# Minibinder substitutions against Altered inheritance of mitochondria protein 41

Target sequence: MSMKQQLTEDMKAAMKGGEKHKLGVIRLINAAIKQKEVDERIELDDTAVIAVLDKMVKQRKDSVSQFEAASREDLAAIERAEIVVIEAYLPAKMGEAEIVAAIQAAIVETGASSAADMGKLMGALKPKLAGQADMGLVSKLVKQQLA

Starting minibinder: PEGYTEEELEKRREMVFVRLEQIKRILGRLFDNWPPEEYQKANNIVDEIISILYEKSKDPKSDPLFLKLYDIFNQ

Structure prediction before any mutation:
Amino acid sequence: MSMKQQLTEDMKAAMKGGEKHKLGVIRLINAAIKQKEVDERIELDDTAVIAVLDKMVKQRKDSVSQFEAASREDLAAIERAEIVVIEAYLPAKMGEAEIVAAIQAAIVETGASSAADMGKLMGALKPKLAGQADMGLVSKLVKQQLA
Amino acid sequence: PEGYTEEELEKRREMVFVRLEQIKRILGRLFDNWPPEEYQKANNIVDEIISILYEKSKDPKSDPLFLKLYDIFNQ
């Protein structure tokens, strides 16, 4: 079952179950997918849907930081609750150990040996890890491995 | 309402709710300096509107209201 199909089924289930928060977030997800499909005149596959969800999470994480800086934990909590719903549709994020293993494999594949090779290494890692790992953490760990 | 299937009405009602969720998100981002308490008040108002409209959506007599709202939000 595709992610778009799963989202449609989950929206119907949330309506029947009275899950207002989940329903509201799914509506925003579906609207973002639809907008991208109209703008680009395509039908999104799962990889492209994951990219939409990643962007939505990033935007909300930025909002969390903003509200935390303003000492508004009540508003930050609302943003975090939306992130929880969105992330349930994303592949499980890789743990630090799994990311390090992927980085080591990419070092072998690319022959990267120093910080000057970071661009090459990140270029090899992004297609494999985007949507599966926190790319900020990936970048941090790459720097550690090449140090 | 005349000339609409139940499927067409459901799509239009759903679009109304989508627009309200989008408005709720946009209100928090309209101005960098929006006071947090005003954001919370506006957010709660939209949530109350969504709740009221959800209950009304269960009654077919509300279909003309939803069609009017759809036209407003999608013109």
């Amino acid at each position: 079952m595709s992610m778009k199909q799963q989202l449609t089924e989950d929206m119907k289930a949330a309506m029947k179950g009275g899950e207002k928060h989940k329903l509201g977030v799914i509506r925003l997800i579906n609207a973002a997918i639809k907008q991208k499909e109209v703008d680009e005149r395509i039908e999104l596959d799962d990889t492209a849907v994951i990219a939409v969800l990643d962007k939505m999470v990033k935007q909300r994480k930025d909002s969390v930081s903003q509200f935390e800086a303003a000492s508004r934990e009540d508003l930050a909590a609302i943003e975090r609750a939306e992130i929880v719903v969105i992330e349930a549709y994303l592949p499980a994020k890789m743990g630090e150990a799994e990311i390090v293993a992927a980085i080591q494999a990419a070092i072998v594949e690319t022959g990267a040996s120093s910080a000057a090779d970071m661009g090459k290494l990140m270029g090899a890692l992004k297609p494999k890890l985007a949507g599966q790992a926190d790319m900020g953490l990936v970048s941090k760990l790459v720097k550690q491995q090449l140090a | 309402p005349e000339g609409y299937t139940e499927e067409e009405l459901e799509k239009r009602r759903e679009m109304v709710f989508v627009r309200l969720e989008q408005i709720k998100r946009i209100l928090g981002r309209l101005f960098d300096n929006w006071p947090p308490e005003e954001y919370q008040k506006a957010n709660n108002i939209v949530d109350e509107i969504i709740s009221i409209l959800y209950e009304k959506s269960k009654d077919p007599k509300s279909d003309p209201l939803f069609l009017k709202l759809y036209d407003i939000f999608n013109q």

The site on Altered inheritance of mitochondria protein 41 was largely helical. On one side, the target's Met11, Gly24, Arg27 and Leu28 met Glu14, Phe17, Val18 and Glu21 of the binder's first helix. Further along that helix, Arg25 and Arg29 reached an acidic patch formed by target Glu79 and Glu82. The binder's second helix set Pro36 against target Arg72, Tyr39 against target Leu75 and Tyr54 against the backbone of target Met15.

All structures and binding changes here were computed by a predictive model, not measured. Each trial altered the working design, meaning the best binder up to that point.

## Trial 1: Phe17Trp

The Phe17Trp variant's predicted binding was weaker than that of the starting design. Phe17 had rested against target Arg27, whereas with tryptophan the binder could not be placed reliably. The larger ring may have fitted poorly, and phenylalanine was kept.

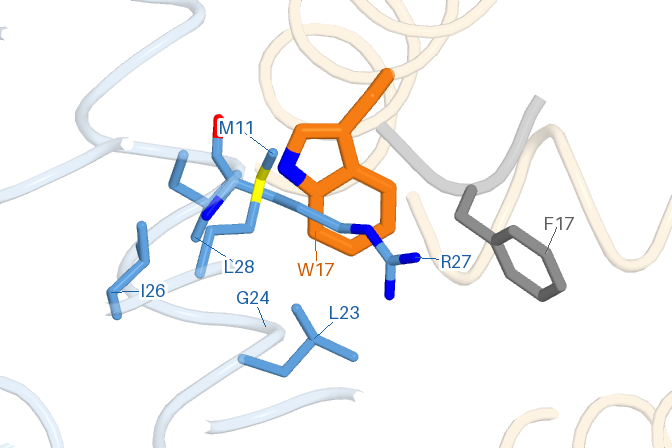
Phe17Trp laid onto the earlier pose near target Gly24, Arg27 and Leu28, with the old side chain gray, the new one orange and target residues blue. Dashes in these pictures mark polar contacts in a single prediction; the text follows the consensus of the predictions, so the two can differ.

## Trial 2: Arg25Asp

Arg25Asp was classed as reducing predicted affinity and was dropped. Arg25 had touched target Leu28 and formed salt bridges with target Glu79 and Glu82, despite lying near the target's Arg60. The variant had no dependable binding arrangement, plausibly because aspartate turned attraction to the acidic patch into repulsion.

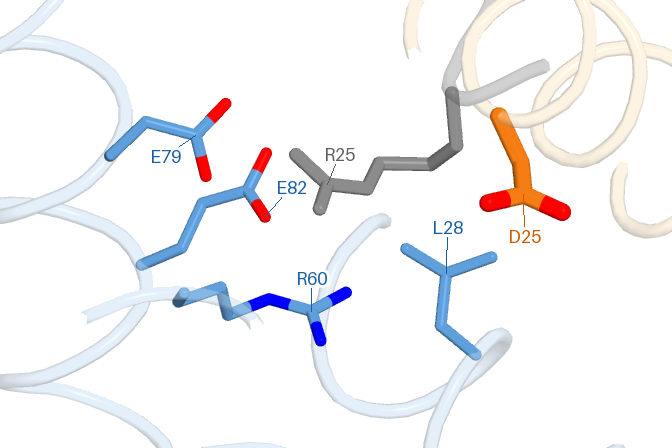
Arg25Asp laid onto the earlier pose, with target Leu28, Arg60, Glu79 and Glu82.

## Trial 3: Gly28Arg

The Gly28Arg variant was predicted to bind far better and became the working design. Gly28, in the first helix, had made no consistent contact. Arginine lay against target Phe67, Leu75 and Ile78 and formed salt bridges with target Glu79 and Glu82. Its hydrocarbon stem and charged tip appeared well matched to a greasy surface bordered by acids.

Nearby, binder Phe31 and Asp32 gained backbone hydrogen bonds to target Arg72, and Asp32 met target Phe67. Binder Arg29 lost its salt bridge to target Glu79, and binder Tyr54 its hydrogen bond to target Met15.

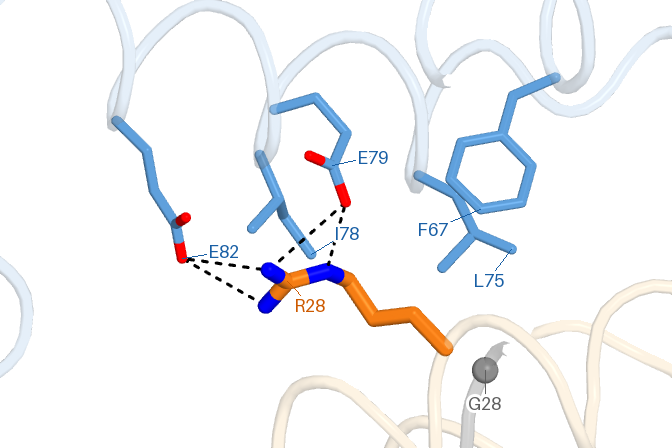
Gly28Arg with target Phe67, Leu75, Ile78, Glu79 and Glu82.

## Trial 4: Phe17Trp with Arg28 present

Carrying Phe17Trp, the binder underperformed the new working design in modelled binding, so Phe17 stayed. This time tryptophan settled against target Arg27, as phenylalanine had, and binder Arg29 gained a hydrogen bond to target Ser63. These contacts did not explain the decline.

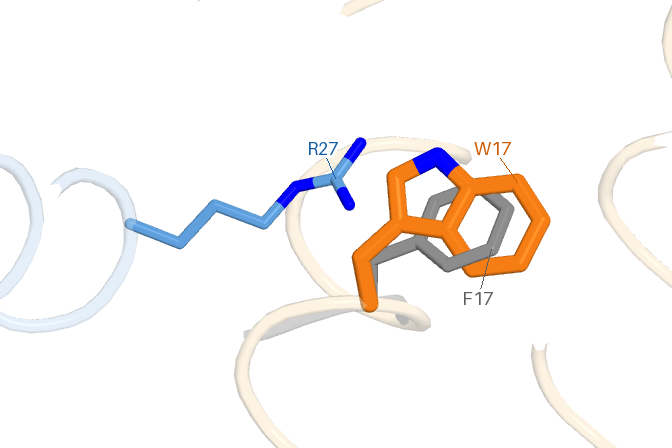
Phe17Trp beside target Arg27.

## Trial 5: Phe31Glu

Phe31Glu brought a loss in predicted affinity and was set aside. This position, late in the first helix, kept its backbone hydrogen bond to target Arg72, and the glutamate now touched target Phe67 and Leu75. Binder Asp32, however, lost its contacts with target Phe67 and Arg72. A carboxylate against nonpolar side chains may have been costly and disturbed the adjoining loop.

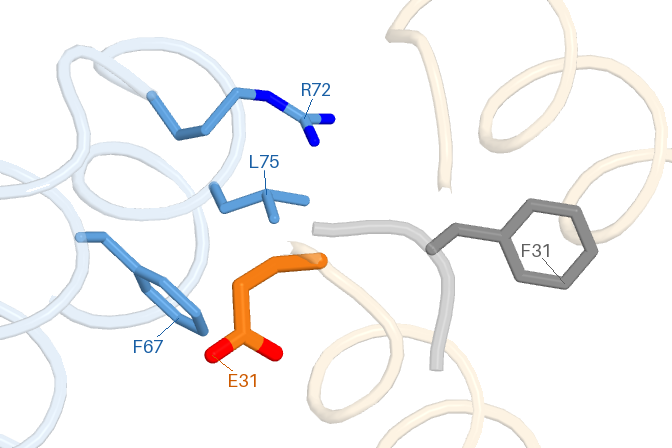
Phe31Glu with target Phe67, Arg72 and Leu75.

## Trial 6: Glu21His

For Glu21His, computed binding was weaker than that of the working design, which retained Glu21. Histidine preserved the contacts with target Gly24 and Leu28 and added one with target Arg27. Removing a negative charge near that arginine possibly cost more than the added packing returned.

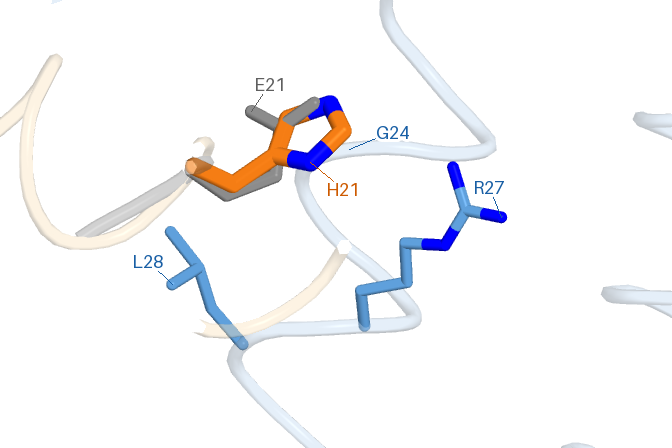
Glu21His with target Gly24, Arg27 and Leu28.

## Trial 7: Arg28Lys

The prediction classed Arg28Lys as affinity-neutral, and arginine stayed. Lysine reproduced the packing against target Phe67, Leu75 and Ile78 and the salt bridges to target Glu79 and Glu82, while also leaning on that Glu79. Either long, positive side chain seemed able to serve here.

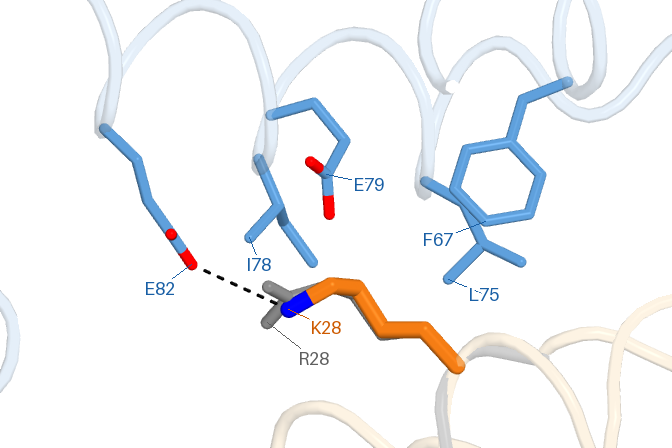
Arg28Lys with target Phe67, Leu75, Ile78, Glu79 and Glu82.

## Trial 8: Tyr39Ile

The Tyr39Ile variant was expected to bind far worse and was not kept. From the second helix, Tyr39 had covered target Leu75 and Ile78, while isoleucine only grazed target Arg72 and Leu75. Binder Phe31 also lost its backbone hydrogen bond to target Arg72. Although hydrophobic, the shorter, branched side chain probably lacked the ring's reach.

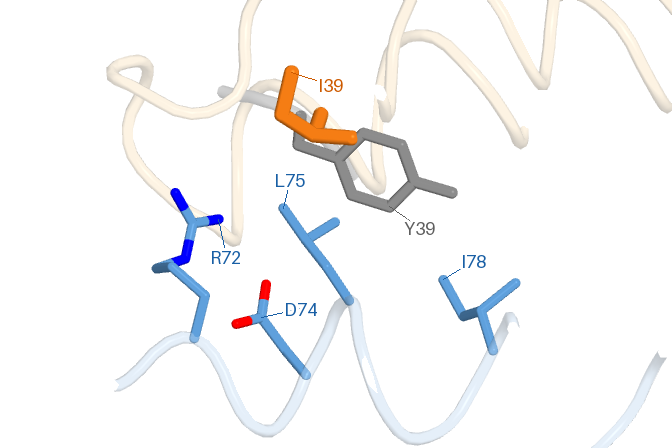
Tyr39Ile with target Arg72, Asp74, Leu75 and Ile78.

## Trial 9: Arg29Gln and Pro36Glu

With Arg29Gln and Pro36Glu together, the binder fell short of the working design in predicted binding, and neither was retained. In the first helix, position 29 exchanged a hydrogen bond to target Gln66 for one to target Ser63. Pro36 had rested on target Arg72 and Asp74, but glutamate touched only the aspartate, bringing like charges together. Binder Val18 and Arg25 also lost packing against target Ala31 and Leu28, respectively. This trial alone could not separate the two substitutions.

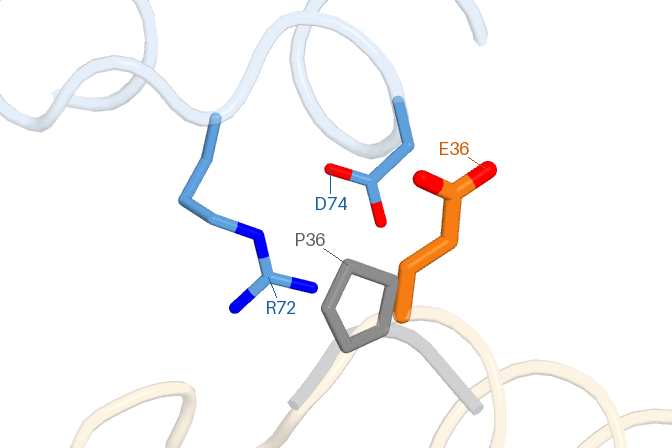
Pro36Glu with target Arg72 and Asp74.

## Trial 10: Phe17Ile

Phe17Ile produced a large loss in computed affinity and was discarded. Isoleucine still touched target Arg27, but binder Glu14 came away from target Met11, and binder Arg25 lost its contact with target Leu28 and its salt bridge to target Glu82. Replacing a flat ring with a branched side chain may have unsettled the first helix's fit.

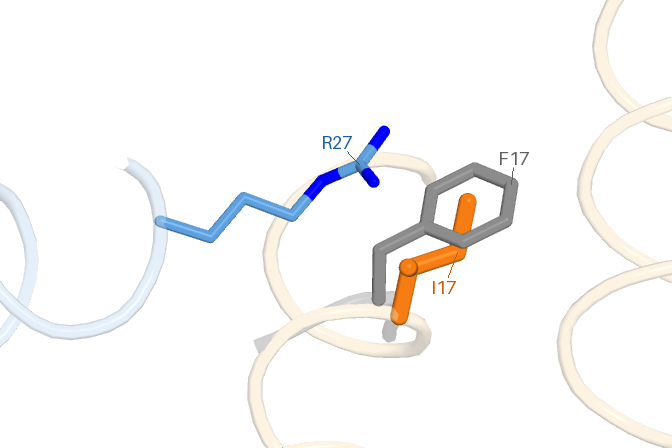
Phe17Ile beside target Arg27.

## Trial 11: Asp32Ser

The modelled binding of Asp32Ser was on par with that of the working design, which remained unchanged. In the binder's loop, serine kept both the contact with target Phe67 and the backbone hydrogen bond to target Arg72. The aspartate's charge therefore seemed dispensable.

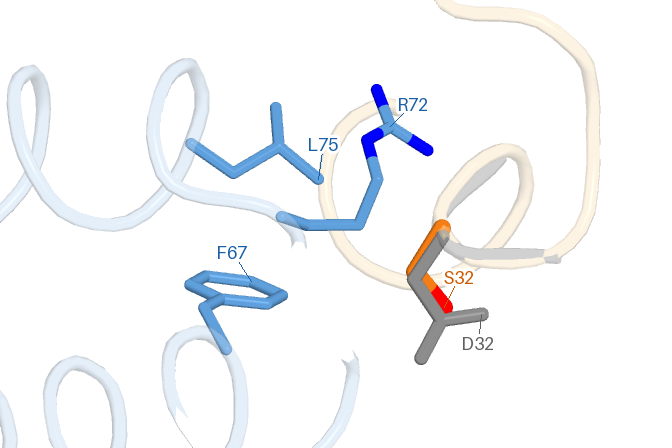
Asp32Ser with target Phe67, Arg72 and Leu75.

## Trial 12: Glu21Gly and Arg28Ala

The pair Glu21Gly and Arg28Ala was classed as sharply reducing predicted affinity and was rejected. No reliable complex emerged. The substitutions removed one side chain that had met target Gly24 and Leu28 and shortened another that had spanned the target's hydrophobic and acidic patches. Glycine can also destabilize a helix, but each substitution's share was unresolved.

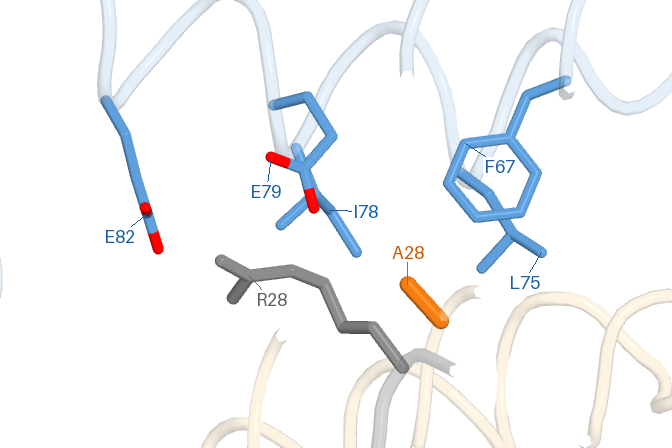
Arg28Ala with target Phe67, Leu75, Ile78, Glu79 and Glu82.

## Trial 13: Lys11Glu and Val18Ala

The variant combining Lys11Glu and Val18Ala was predicted to bind better and became the working design. Lys11, in the first helix, had lacked a stable partner, whereas glutamate formed a salt bridge with target Lys34. Val18 had touched target Arg27 and Ala31, and alanine kept only the former.

Binder Gln22 now reached target Leu28, while binder Glu14 stopped packing against target Arg27 but kept their salt bridge. The new charge pair, the smaller side chain or both could have helped, as neither was tested alone.

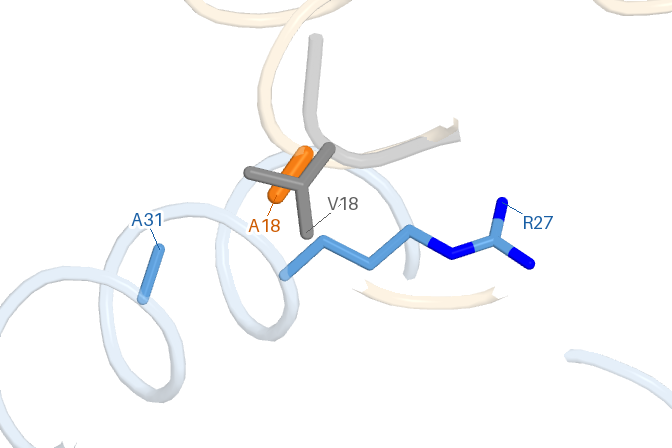
Val18Ala with target Arg27 and Ala31.

## Trial 14: Glu14Arg

The binder carrying Glu14Arg trailed the working design by a wide margin in computed binding, so Glu14 stayed. Glutamate had touched target Met11 and paired with target Arg27. With arginine, the binder sat differently, and position 14 met target Gln66 instead. Repulsion from target Arg27 likely disfavored the original arrangement.

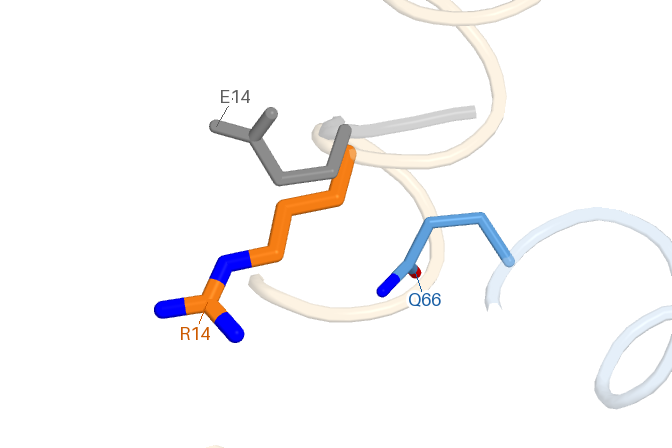
Glu14Arg near target Gln66, with the old binder laid onto the new pose.

## Trial 15: Asp32Ile

Asp32Ile gave a gain in predicted affinity and entered the working design. Isoleucine preserved the loop's backbone hydrogen bond to target Arg72 and its contact with target Phe67, and also reached target Ala70. Since serine had made little difference, the benefit probably came from added nonpolar packing more than from removing the charge.

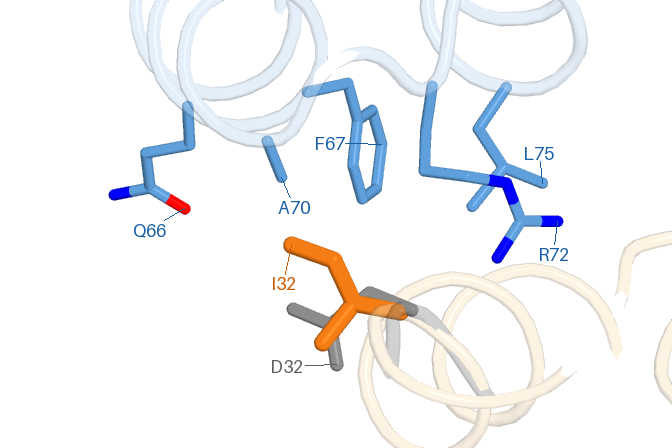
Asp32Ile with target Gln66, Phe67, Ala70, Arg72 and Leu75.

## Trial 16: Phe17Tyr

For Phe17Tyr, expected binding was level with that of the working design, and phenylalanine remained. Tyrosine likewise lay against target Arg27. The shared six-membered ring appeared to be what mattered, with the hydroxyl adding little.

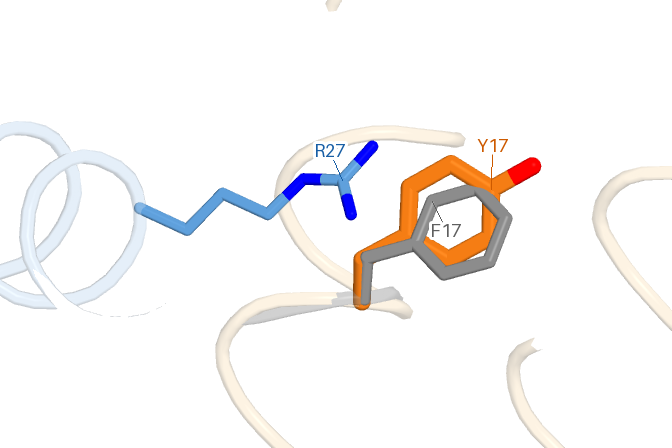
Phe17Tyr beside target Arg27.

## Trial 17: Phe17Asp

The prediction classed Phe17Asp as strongly affinity-reducing, and it was dropped. Aspartate still touched target Arg27 and even formed a salt bridge with it, while binder Glu21 gained contact with the same arginine. The contacts alone did not account for the loss. Taken together, the variants at position 17 suggested a need for a modestly sized aromatic ring, perhaps for a cation–π interaction.

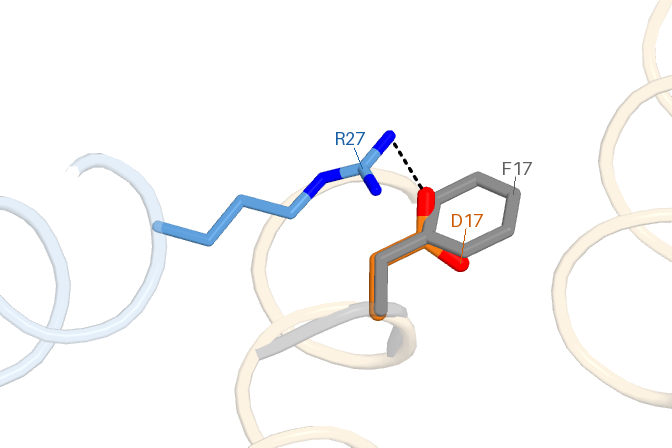
Phe17Asp beside target Arg27.

## Trial 18: Arg28Lys and Ile32Met

The variant with Arg28Lys and Ile32Met was predicted to bind about as well as the working design and was not adopted. Lysine again held the hydrophobic contacts and the salt bridges to target Glu79 and Glu82. Methionine matched isoleucine's contacts with target Phe67, Ala70 and Arg72. Both substitutions conserved the local chemistry, though binder Pro36 lost touch with target Asp74.

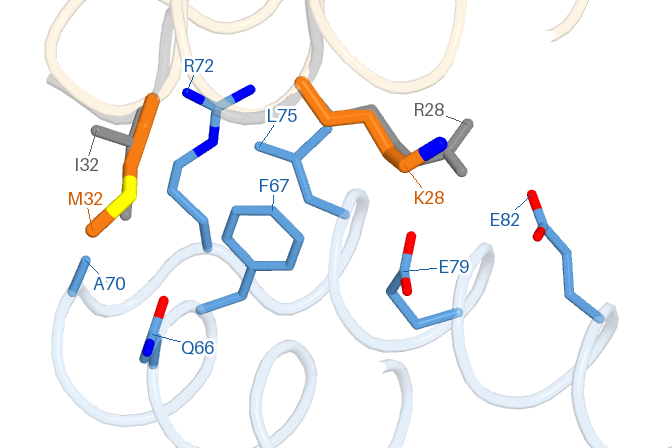
Arg28Lys and Ile32Met with target Phe67, Ala70, Arg72, Leu75, Glu79 and Glu82.

## Trial 19: Pro36Glu

Carrying Pro36Glu alone, the binder matched the working design in modelled binding, and proline was kept. Glutamate again gave up the contact with target Arg72 and sat against the like-charged target Asp74. Its tolerance here pointed to Arg29Gln as the likelier cause of the loss in trial 9, although the working design had changed in between.

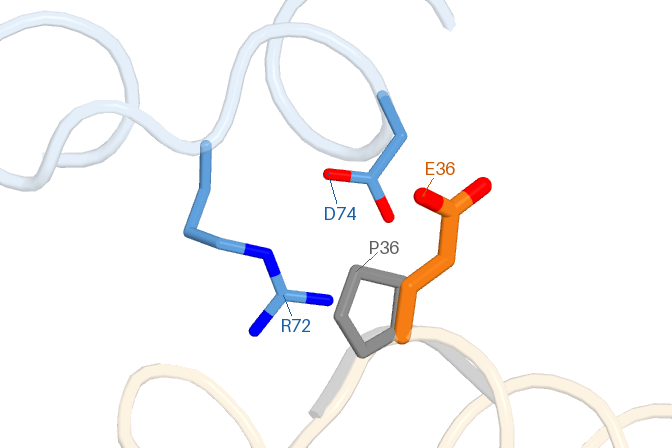
Pro36Glu beside target Arg72 and Asp74.

## The final design

The best design was that of trial 15, carrying Lys11Glu, Val18Ala, Gly28Arg and Asp32Ile. Its predicted binding ranked far above the starting design's, and its interface was modelled with confidence.

Final minibinder: PEGYTEEELEERREMVFARLEQIKRILRRLFINWPPEEYQKANNIVDEIISILYEKSKDPKSDPLFLKLYDIFNQ

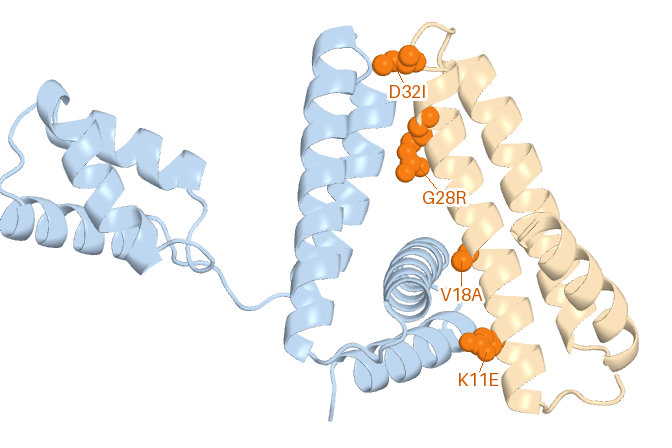
The whole final complex, with the target pale blue, the binder pale orange and side chains that differ from the start as orange spheres.

## What the target wanted from a binder

The predictions favored a first helix with charges complementary to the target's. At one end, binder Glu14 paired with target Arg27 and binder Glu11 with target Lys34, though Glu11 was only assessed together with Ala18. Further along, binder Arg25 and a long, positive residue at position 28, either arginine or lysine, engaged target Glu79 and Glu82. Less direct evidence supported keeping binder Arg29.

For packing, the predictions favored phenylalanine or tyrosine at binder position 17 against target Arg27, tyrosine at 39 over target Leu75 and Ile78, and isoleucine or probably methionine at 32 beside target Phe67 and Ala70. Binder residues 31, 32 and 34 made backbone hydrogen bonds to target Arg72, while binder position 36 tolerated glutamate.

The predictions disfavored reversing the charge at binder position 14 or 25, trimming positions 21 and 28 together, and placing tryptophan, isoleucine or aspartate at 17. Histidine at 21, glutamate at 31 and especially isoleucine at 39 also lowered predicted binding.